Side-chain swaps in a minibinder against a polymerase nucleotidyl transferase domain-containing protein

The target was a polymerase nucleotidyl transferase domain-containing protein from Candidatus Desantisbacteria.

Target sequence: MNNTPIEILSKRGLIEKFCKKNGIIFLGVFGSFARNETKEESDIDILAKFEHIGGLLEFIRVEYELSDLLGRKVDLVEEKGIPDLLKERIEKEIMPIYERRR

Starting binder sequence: MVELREIKDVKIPLRRGSRIQRLYEAEGFTFRAVLSKSLILRIKGFDEKSNGFFHQIRLPKKYKKLSDEELIEIMEEKVREVAEELIKEHQ

Computed backbone of the complex, before any changes:
Amino acid sequence: MNNTPIEILSKRGLIEKFCKKNGIIFLGVFGSFARNETKEESDIDILAKFEHIGGLLEFIRVEYELSDLLGRKVDLVEEKGIPDLLKERIEKEIMPIYERRR
Amino acid sequence: MVELREIKDVKIPLRRGSRIQRLYEAEGFTFRAVLSKSLILRIKGFDEKSNGFFHQIRLPKKYKKLSDEELIEIMEEKVREVAEELIKEHQ
Repeated sequence: MNNTPIEILSKRGLIEKFCKKNGIIFLGVFGSFARNETKEESDIDILAKFEHIGGLLEFIRVEYELSDLLGRKVDLVEEKGIPDLLKERIEKEIMPIYERRR
Repeated sequence: MVELREIKDVKIPLRRGSRIQRLYEAEGFTFRAVLSKSLILRIKGFDEKSNGFFHQIRLPKKYKKLSDEELIEIMEEKVREVAEELIKEHQ
């Protein structure tokens, strides 16, 4: 099985360009890829924080384009939409792959 | 009762592992509902201020035998429930 976090890190420059283009200020990987618990057809669960997002259709476009960029199906979650129950778990396992600094 | 309207004029490809995908709107909220072949229903969307939300619901495995039309009815019921909760929170 390929190590998905390593594959993502090799594309760091492309991810940075993509995030800047799309108003993304944070991306982090969580879920099954942070754990050795899933098998075939695992999606990459990615948490995104947007500075600006135009709505559902733009969000879907970003998800699909990010999937194309990473070469694997991305299941994108917007930060404000995370259920409170899951926030603690995600904080413990999240692996940042892009973060805007000022 | 919240009235859902399906967003039909946009082609969104069905992803691998998914059985049904529908987009809806209600009272300024937008919803993407995706039912996996394993009967996990994910409802993601945005409120009228562009804040995201996400709900995940596991449907009983015995529902695998249902037709897509029957599953769509169940899916819409769940989306309506989520919409009602969100609207209540914003009032």

All structures and binding effects described here were computed, and none was measured.

1. The first candidate carried the swap R32→H in the binder's second strand, and it outperformed the starting design in silico. Arginine had formed a salt bridge with target E63 and a hydrogen bond with target Y64. Histidine gave these up but still lay against target L56 and I60, suggesting that a compact ring suited this hydrophobic patch better than a long, charged chain. The candidate became the template, the design on which further swaps were made.

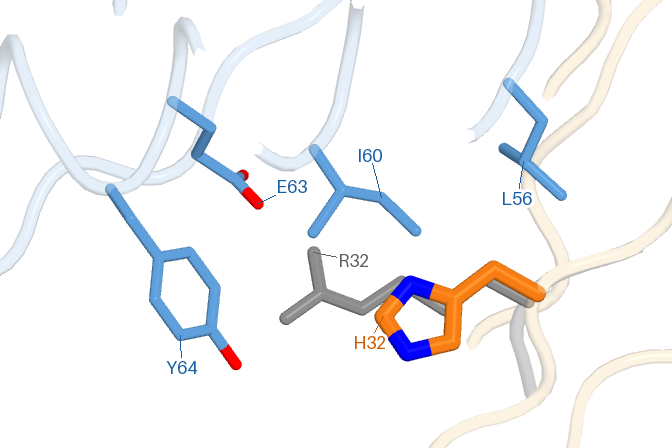
R32→H near target L56, I60, E63 and Y64, with the old side chain gray, the new one orange and target residues blue. The close-ups each come from a single predicted structure, whose polar contacts are dashed; the text goes by what most predictions agree on, which may be fewer bonds.

2. With I12→L, T30→A and H32→L together, the modelled interface deteriorated sharply. In the template, binder I12 had rested on target I60 and Y64, while binder T30 and H32 shared target L56. The candidate could not be placed reliably on the target, so its contacts were unknown. Poorer coverage of the hydrophobic patch was one possible cause, and the template was kept.

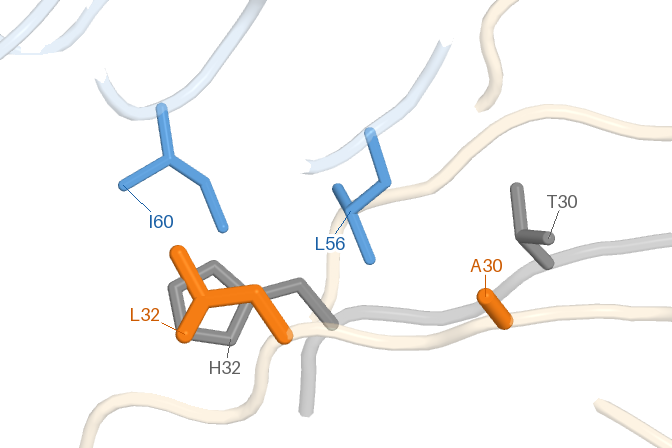
H32→L and T30→A beside target L56 and I60.

3. The candidate combining T30→I, R42→Y, K44→M and G52→K was far inferior by the score and was discarded. No dependable bound arrangement emerged. Binder R42 had paired with target D75, and binder K44 with target E63 and D75, salt bridges that neither tyrosine nor methionine could form. Lysine also added bulk where the backbone of binder G52 had bonded to target E78 and G81. Lost charge pairing plausibly contributed, but no swap was isolated.

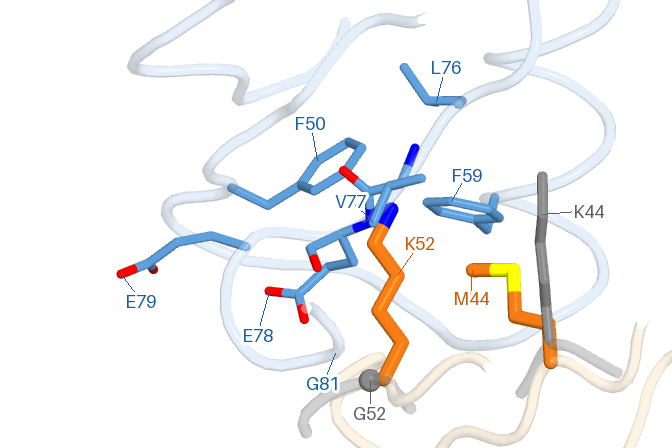
G52→K and K44→M, laid onto the template's pose, with target F50, F59, L76, V77, E78, E79 and G81.

4. Swapping F53→Y in the fourth strand left the score essentially unchanged. Either ring only grazed target G81, so the added hydroxyl apparently had little to offer. Nearby, binder F54 gained contact with target F59 and V77, while binder F46 drew away from target I53 and E78. The template retained phenylalanine.

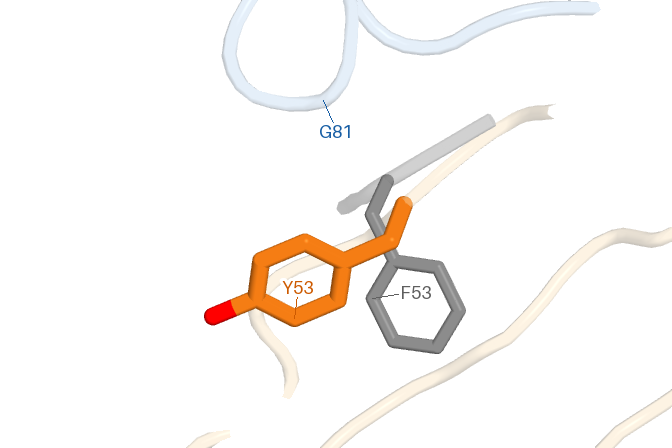
F53→Y next to target G81.

5. A candidate bearing R15→Y, R42→Q, K44→R and F54→L underperformed severely in silico. From its loop, binder R15 had made a salt bridge to target E63 and hydrogen bonds to target S67 and the V74 backbone. Tyrosine lacked its charge, just as glutamine lacked the charge that had paired binder R42 with target D75. With no trustworthy model of the new complex, these remained possible explanations only. None of the swaps was kept.

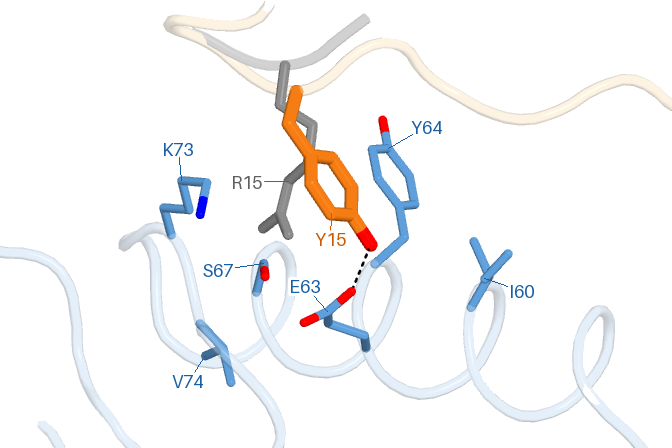
R15→Y among target I60, E63, Y64, S67, K73 and V74.

6. After S18→D, T30→Q and S36→K, the modelled interface improved. Neither serine had engaged the target much, whereas binder D18 formed a salt bridge with target K73, and binder K36 reached target D43 and D75. Binder Q30 lay on target L56 as threonine had. Better charge matching was the likely benefit, although the contributions could not be separated. This candidate became the template.

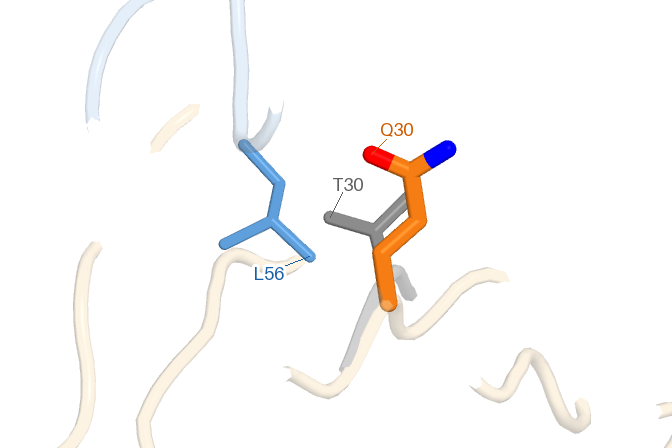
T30→Q beside target L56.

7. The swaps R15→Q, R42→L, N51→L and F54→L gave a candidate far inferior by the score. Binder Q15 still touched target Y64 and K73 but lost arginine's salt bridges and hydrogen bonds. Binder L42 could not pair with target D45 and D75, and binder L54 lost the backbone bond to target G81. Closer packing of binder L51 against target K80 evidently did not compensate, and the template stood.

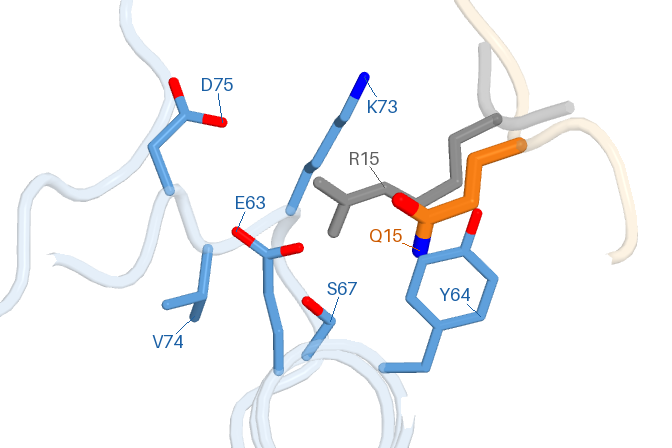
R15→Q with target E63, Y64, S67, K73, V74 and D75.

8. On its own, G52→P performed on a par with the template in silico. Glycine, in the fourth strand, had shared a backbone hydrogen bond with target G81. Proline lost that bond and instead fitted its ring against target E78, K80 and G81. The exchange appeared roughly even, and the candidate was not adopted.

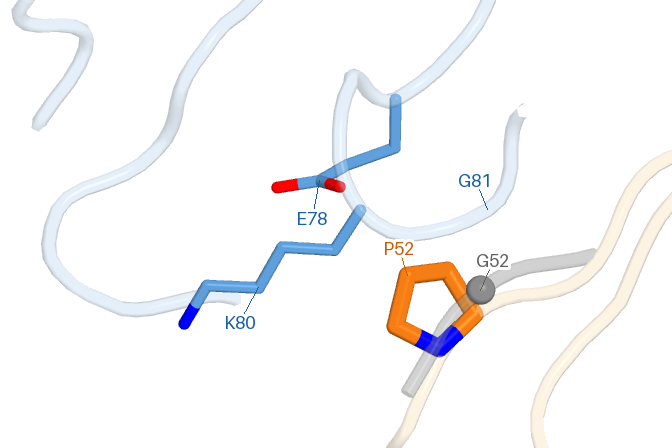
G52→P against target E78, K80 and G81.

9. The charge reversal R16→E made no appreciable difference to the score. This binder loop residue bonded to target K73 through its backbone, which glutamate did equally well, so the side chain's charge seemed unimportant. The template stayed the same.

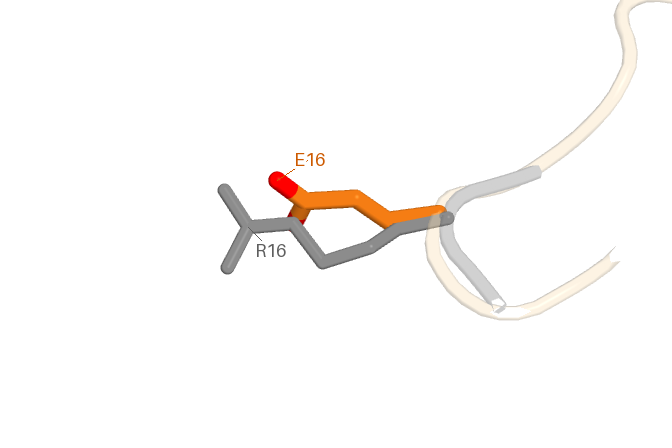
R16→E, with no target residue near enough to draw.

10. When R15→N, F46→S and S50→Q were combined, the modelled interface deteriorated greatly. Asparagine shortened and neutralized the side chain that had reached target E63 and D75. Serine removed the ring that had covered target I53, G55, L56, F59 and E78, and binder S50 had bonded to the target I53 backbone. The candidate's placement was too uncertain to show which change mattered, and it was dropped.

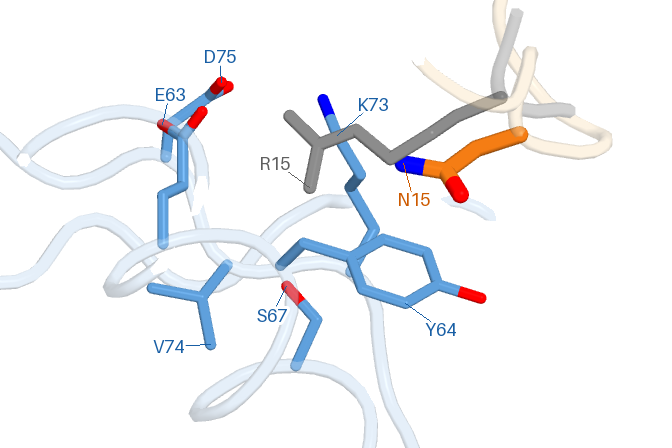
R15→N with target E63, Y64, S67, K73, V74 and D75.

11. The candidate with I12→L, L35→A, K36→R and F53→E underperformed in silico and was set aside. Binder L12 kept contact with target I60 but lost Y64. Binder R36 preserved the salt bridges to target D43 and D75, yet brought its positive charge near target K73, a possible source of repulsion. Binder positions 35 and 53 had little target contact before or after, so the contacts did not reveal their part.

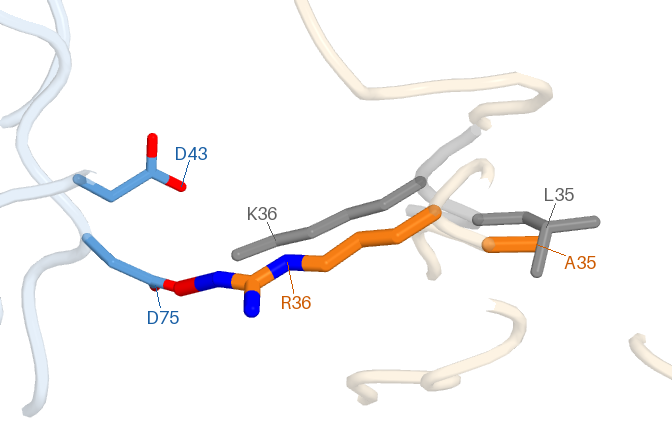
K36→R and L35→A with target D43 and D75.

12. Tested alone, R15→N proved far inferior by the score. Asparagine retained only packing against target K73, losing the salt bridges to target E63 and D75 and the hydrogen bonds to S67 and V74. The backbone bond from binder R16 to target K73 also disappeared. This swap was thus sufficient for a large loss, probably because the site needed arginine's reach and charged, hydrogen-bonding tip. The template kept R15.

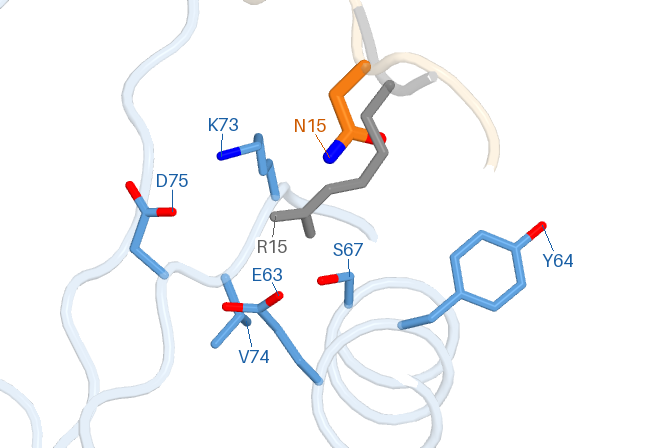
R15→N amid target E63, Y64, S67, K73, V74 and D75.

13. The single swap I12→L roughly matched the template in silico and was not retained. Leucine again touched target I60 without Y64, while binder Q21 picked up a hydrogen bond to that tyrosine. Either hydrophobic isomer seemed acceptable, which suggested that the decline in candidate 11 came from its other swaps or from their combination.

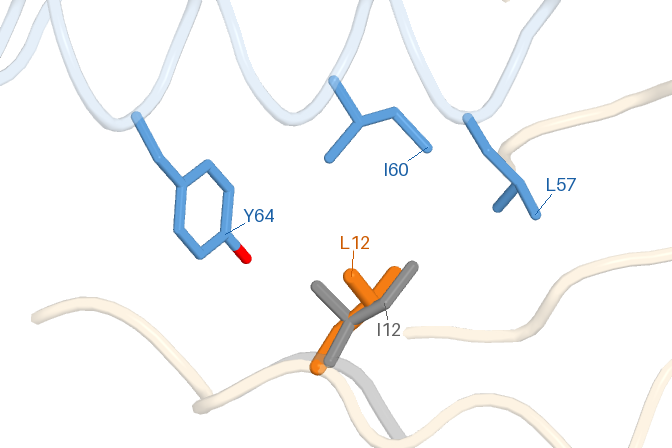
I12→L near target L57, I60 and Y64.

14. Next came R16→E, G45→S, G52→P and I72→L, a combination superior by the score. Binder P52 settled against target E78, K80 and G81, and binder F54 gained packing with target F59, E78 and G81, although binder F46 lost some of its own. Binder E16 kept the backbone bond to target K73, while binder S45 and L72 made no consistent contact. Since R16→E and G52→P had each been neutral alone, the gain presumably required a combination or an indirect effect of the other swaps. All four passed into the new template.

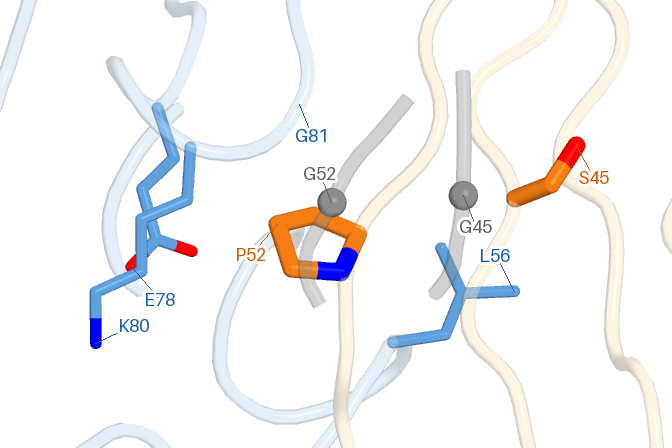
G52→P and G45→S with target L56, E78, K80 and G81.

15. With L39→G in the third strand, the modelled interface held steady. Neither residue engaged the target consistently, which probably explained why removing a whole side chain mattered so little. Leucine remained in the template.

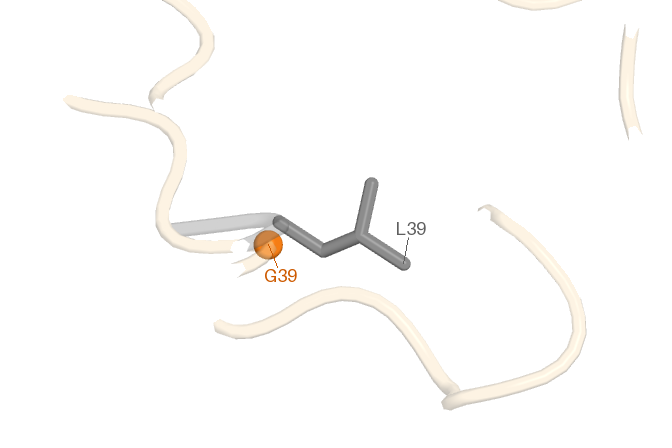
L39→G, with no target residue close enough to appear.

16. The candidate carrying R42→K, K44→Q, P52→V and F53→R underperformed in silico. Binder K42 paired with target E63 and D75, where arginine had paired with D45 and D75. Binder Q44 kept the hydrogen bond to the target L76 backbone but lost the salt bridge to E63. Binder Q44 and V52 now touched target F59, while binder F46 and F54 no longer did, and binder R53 stayed peripheral. Altered charge pairing or lost aromatic packing could have been responsible, and the swaps were rejected.

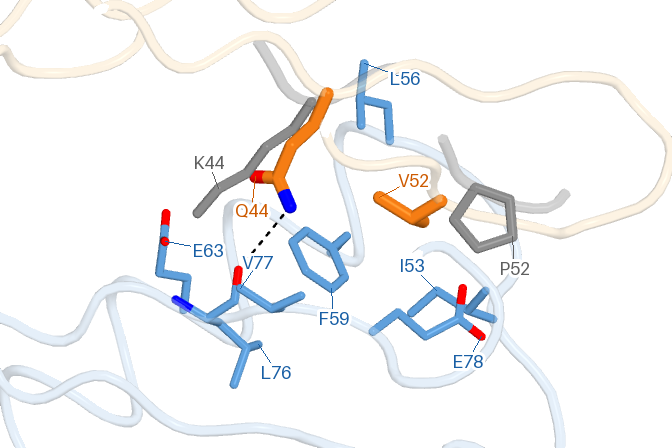
K44→Q and P52→V with target I53, L56, F59, E63, L76, V77 and E78.

17. The swap E16→M was about level with the template by the score and was not taken up. Methionine made the same backbone hydrogen bond to target K73 as glutamate and arginine had, supporting the inference that this position worked through its main chain.

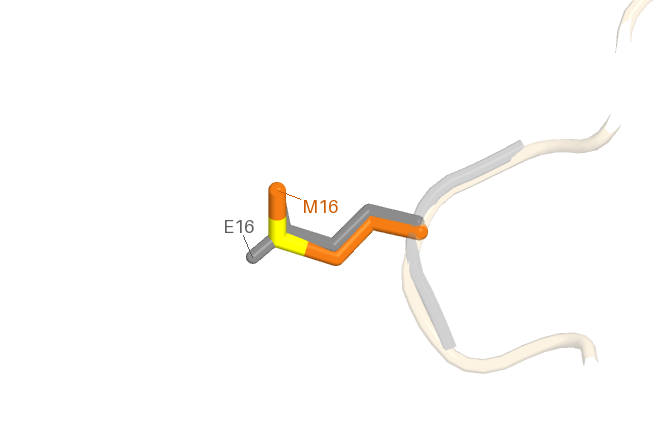
E16→M, with no target residue within drawing range.

18. Together, Q30→M, F31→L and K44→R produced no clear change in silico. Binder M30 extended its packing from target L56 to L57, while binder L31 only brushed target L56, as phenylalanine had. Binder R44 kept the salt bridge to target E63 but lost the bond to the L76 backbone. Gains and losses may have cancelled, and the template was left intact.

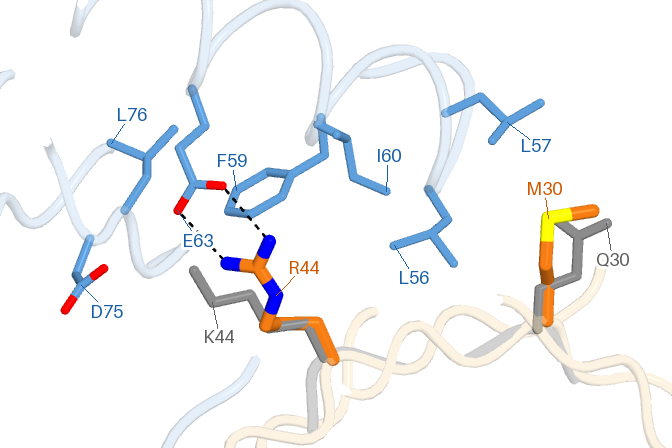
K44→R and Q30→M with target L56, L57, F59, I60, E63, D75 and L76.

The best design overall was candidate 14, which carried R16→E, S18→D, T30→Q, R32→H, S36→K, G45→S, G52→P and I72→L. It far outperformed the starting design in silico, and its interface was predicted with confidence.

Final binder sequence: MVELREIKDVKIPLREGDRIQRLYEAEGFQFHAVLKKSLILRIKSFDEKSNPFFHQIRLPKKYKKLSDEELLEIMEEKVREVAEELIKEHQ

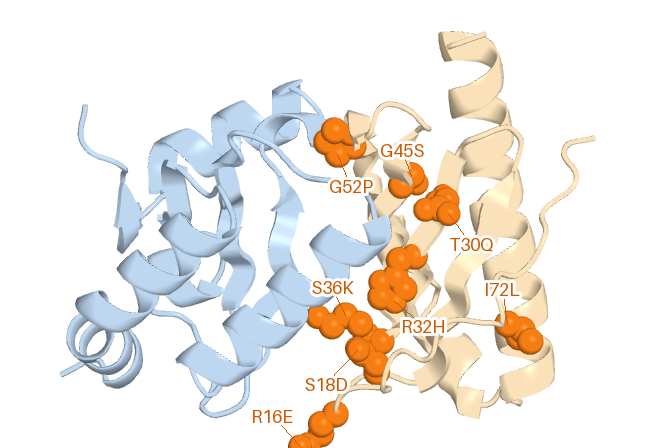
The whole final complex, with the target pale blue, the binder pale orange and side chains that differ from the start as orange spheres.

The predictions most clearly favored arginine at binder position 15, reaching target E63, S67 and the V74 backbone. Around it they favored complementary charges: binder K36, R42 and K44 facing target D43, D45, D75 and E63, and binder D18 facing target K73. The evidence for these surrounding charges came only from combined swaps.

Over the target's hydrophobic helix, from L56 to Y64, the favored design placed binder V10, I12, Q30, H32 and F46. Histidine was preferred to arginine at binder position 32, and leucine was tolerated at 12. Binder P52 and F54 added ring packing around target V77 to I82, while binder positions 16, 39 and 53 accepted the single swaps tried. The main change to avoid, by these predictions, was replacing binder R15 with a shorter, neutral residue. Combinations that neutralized binder R42 or K44, or removed the ring of binder F46, were also disfavored.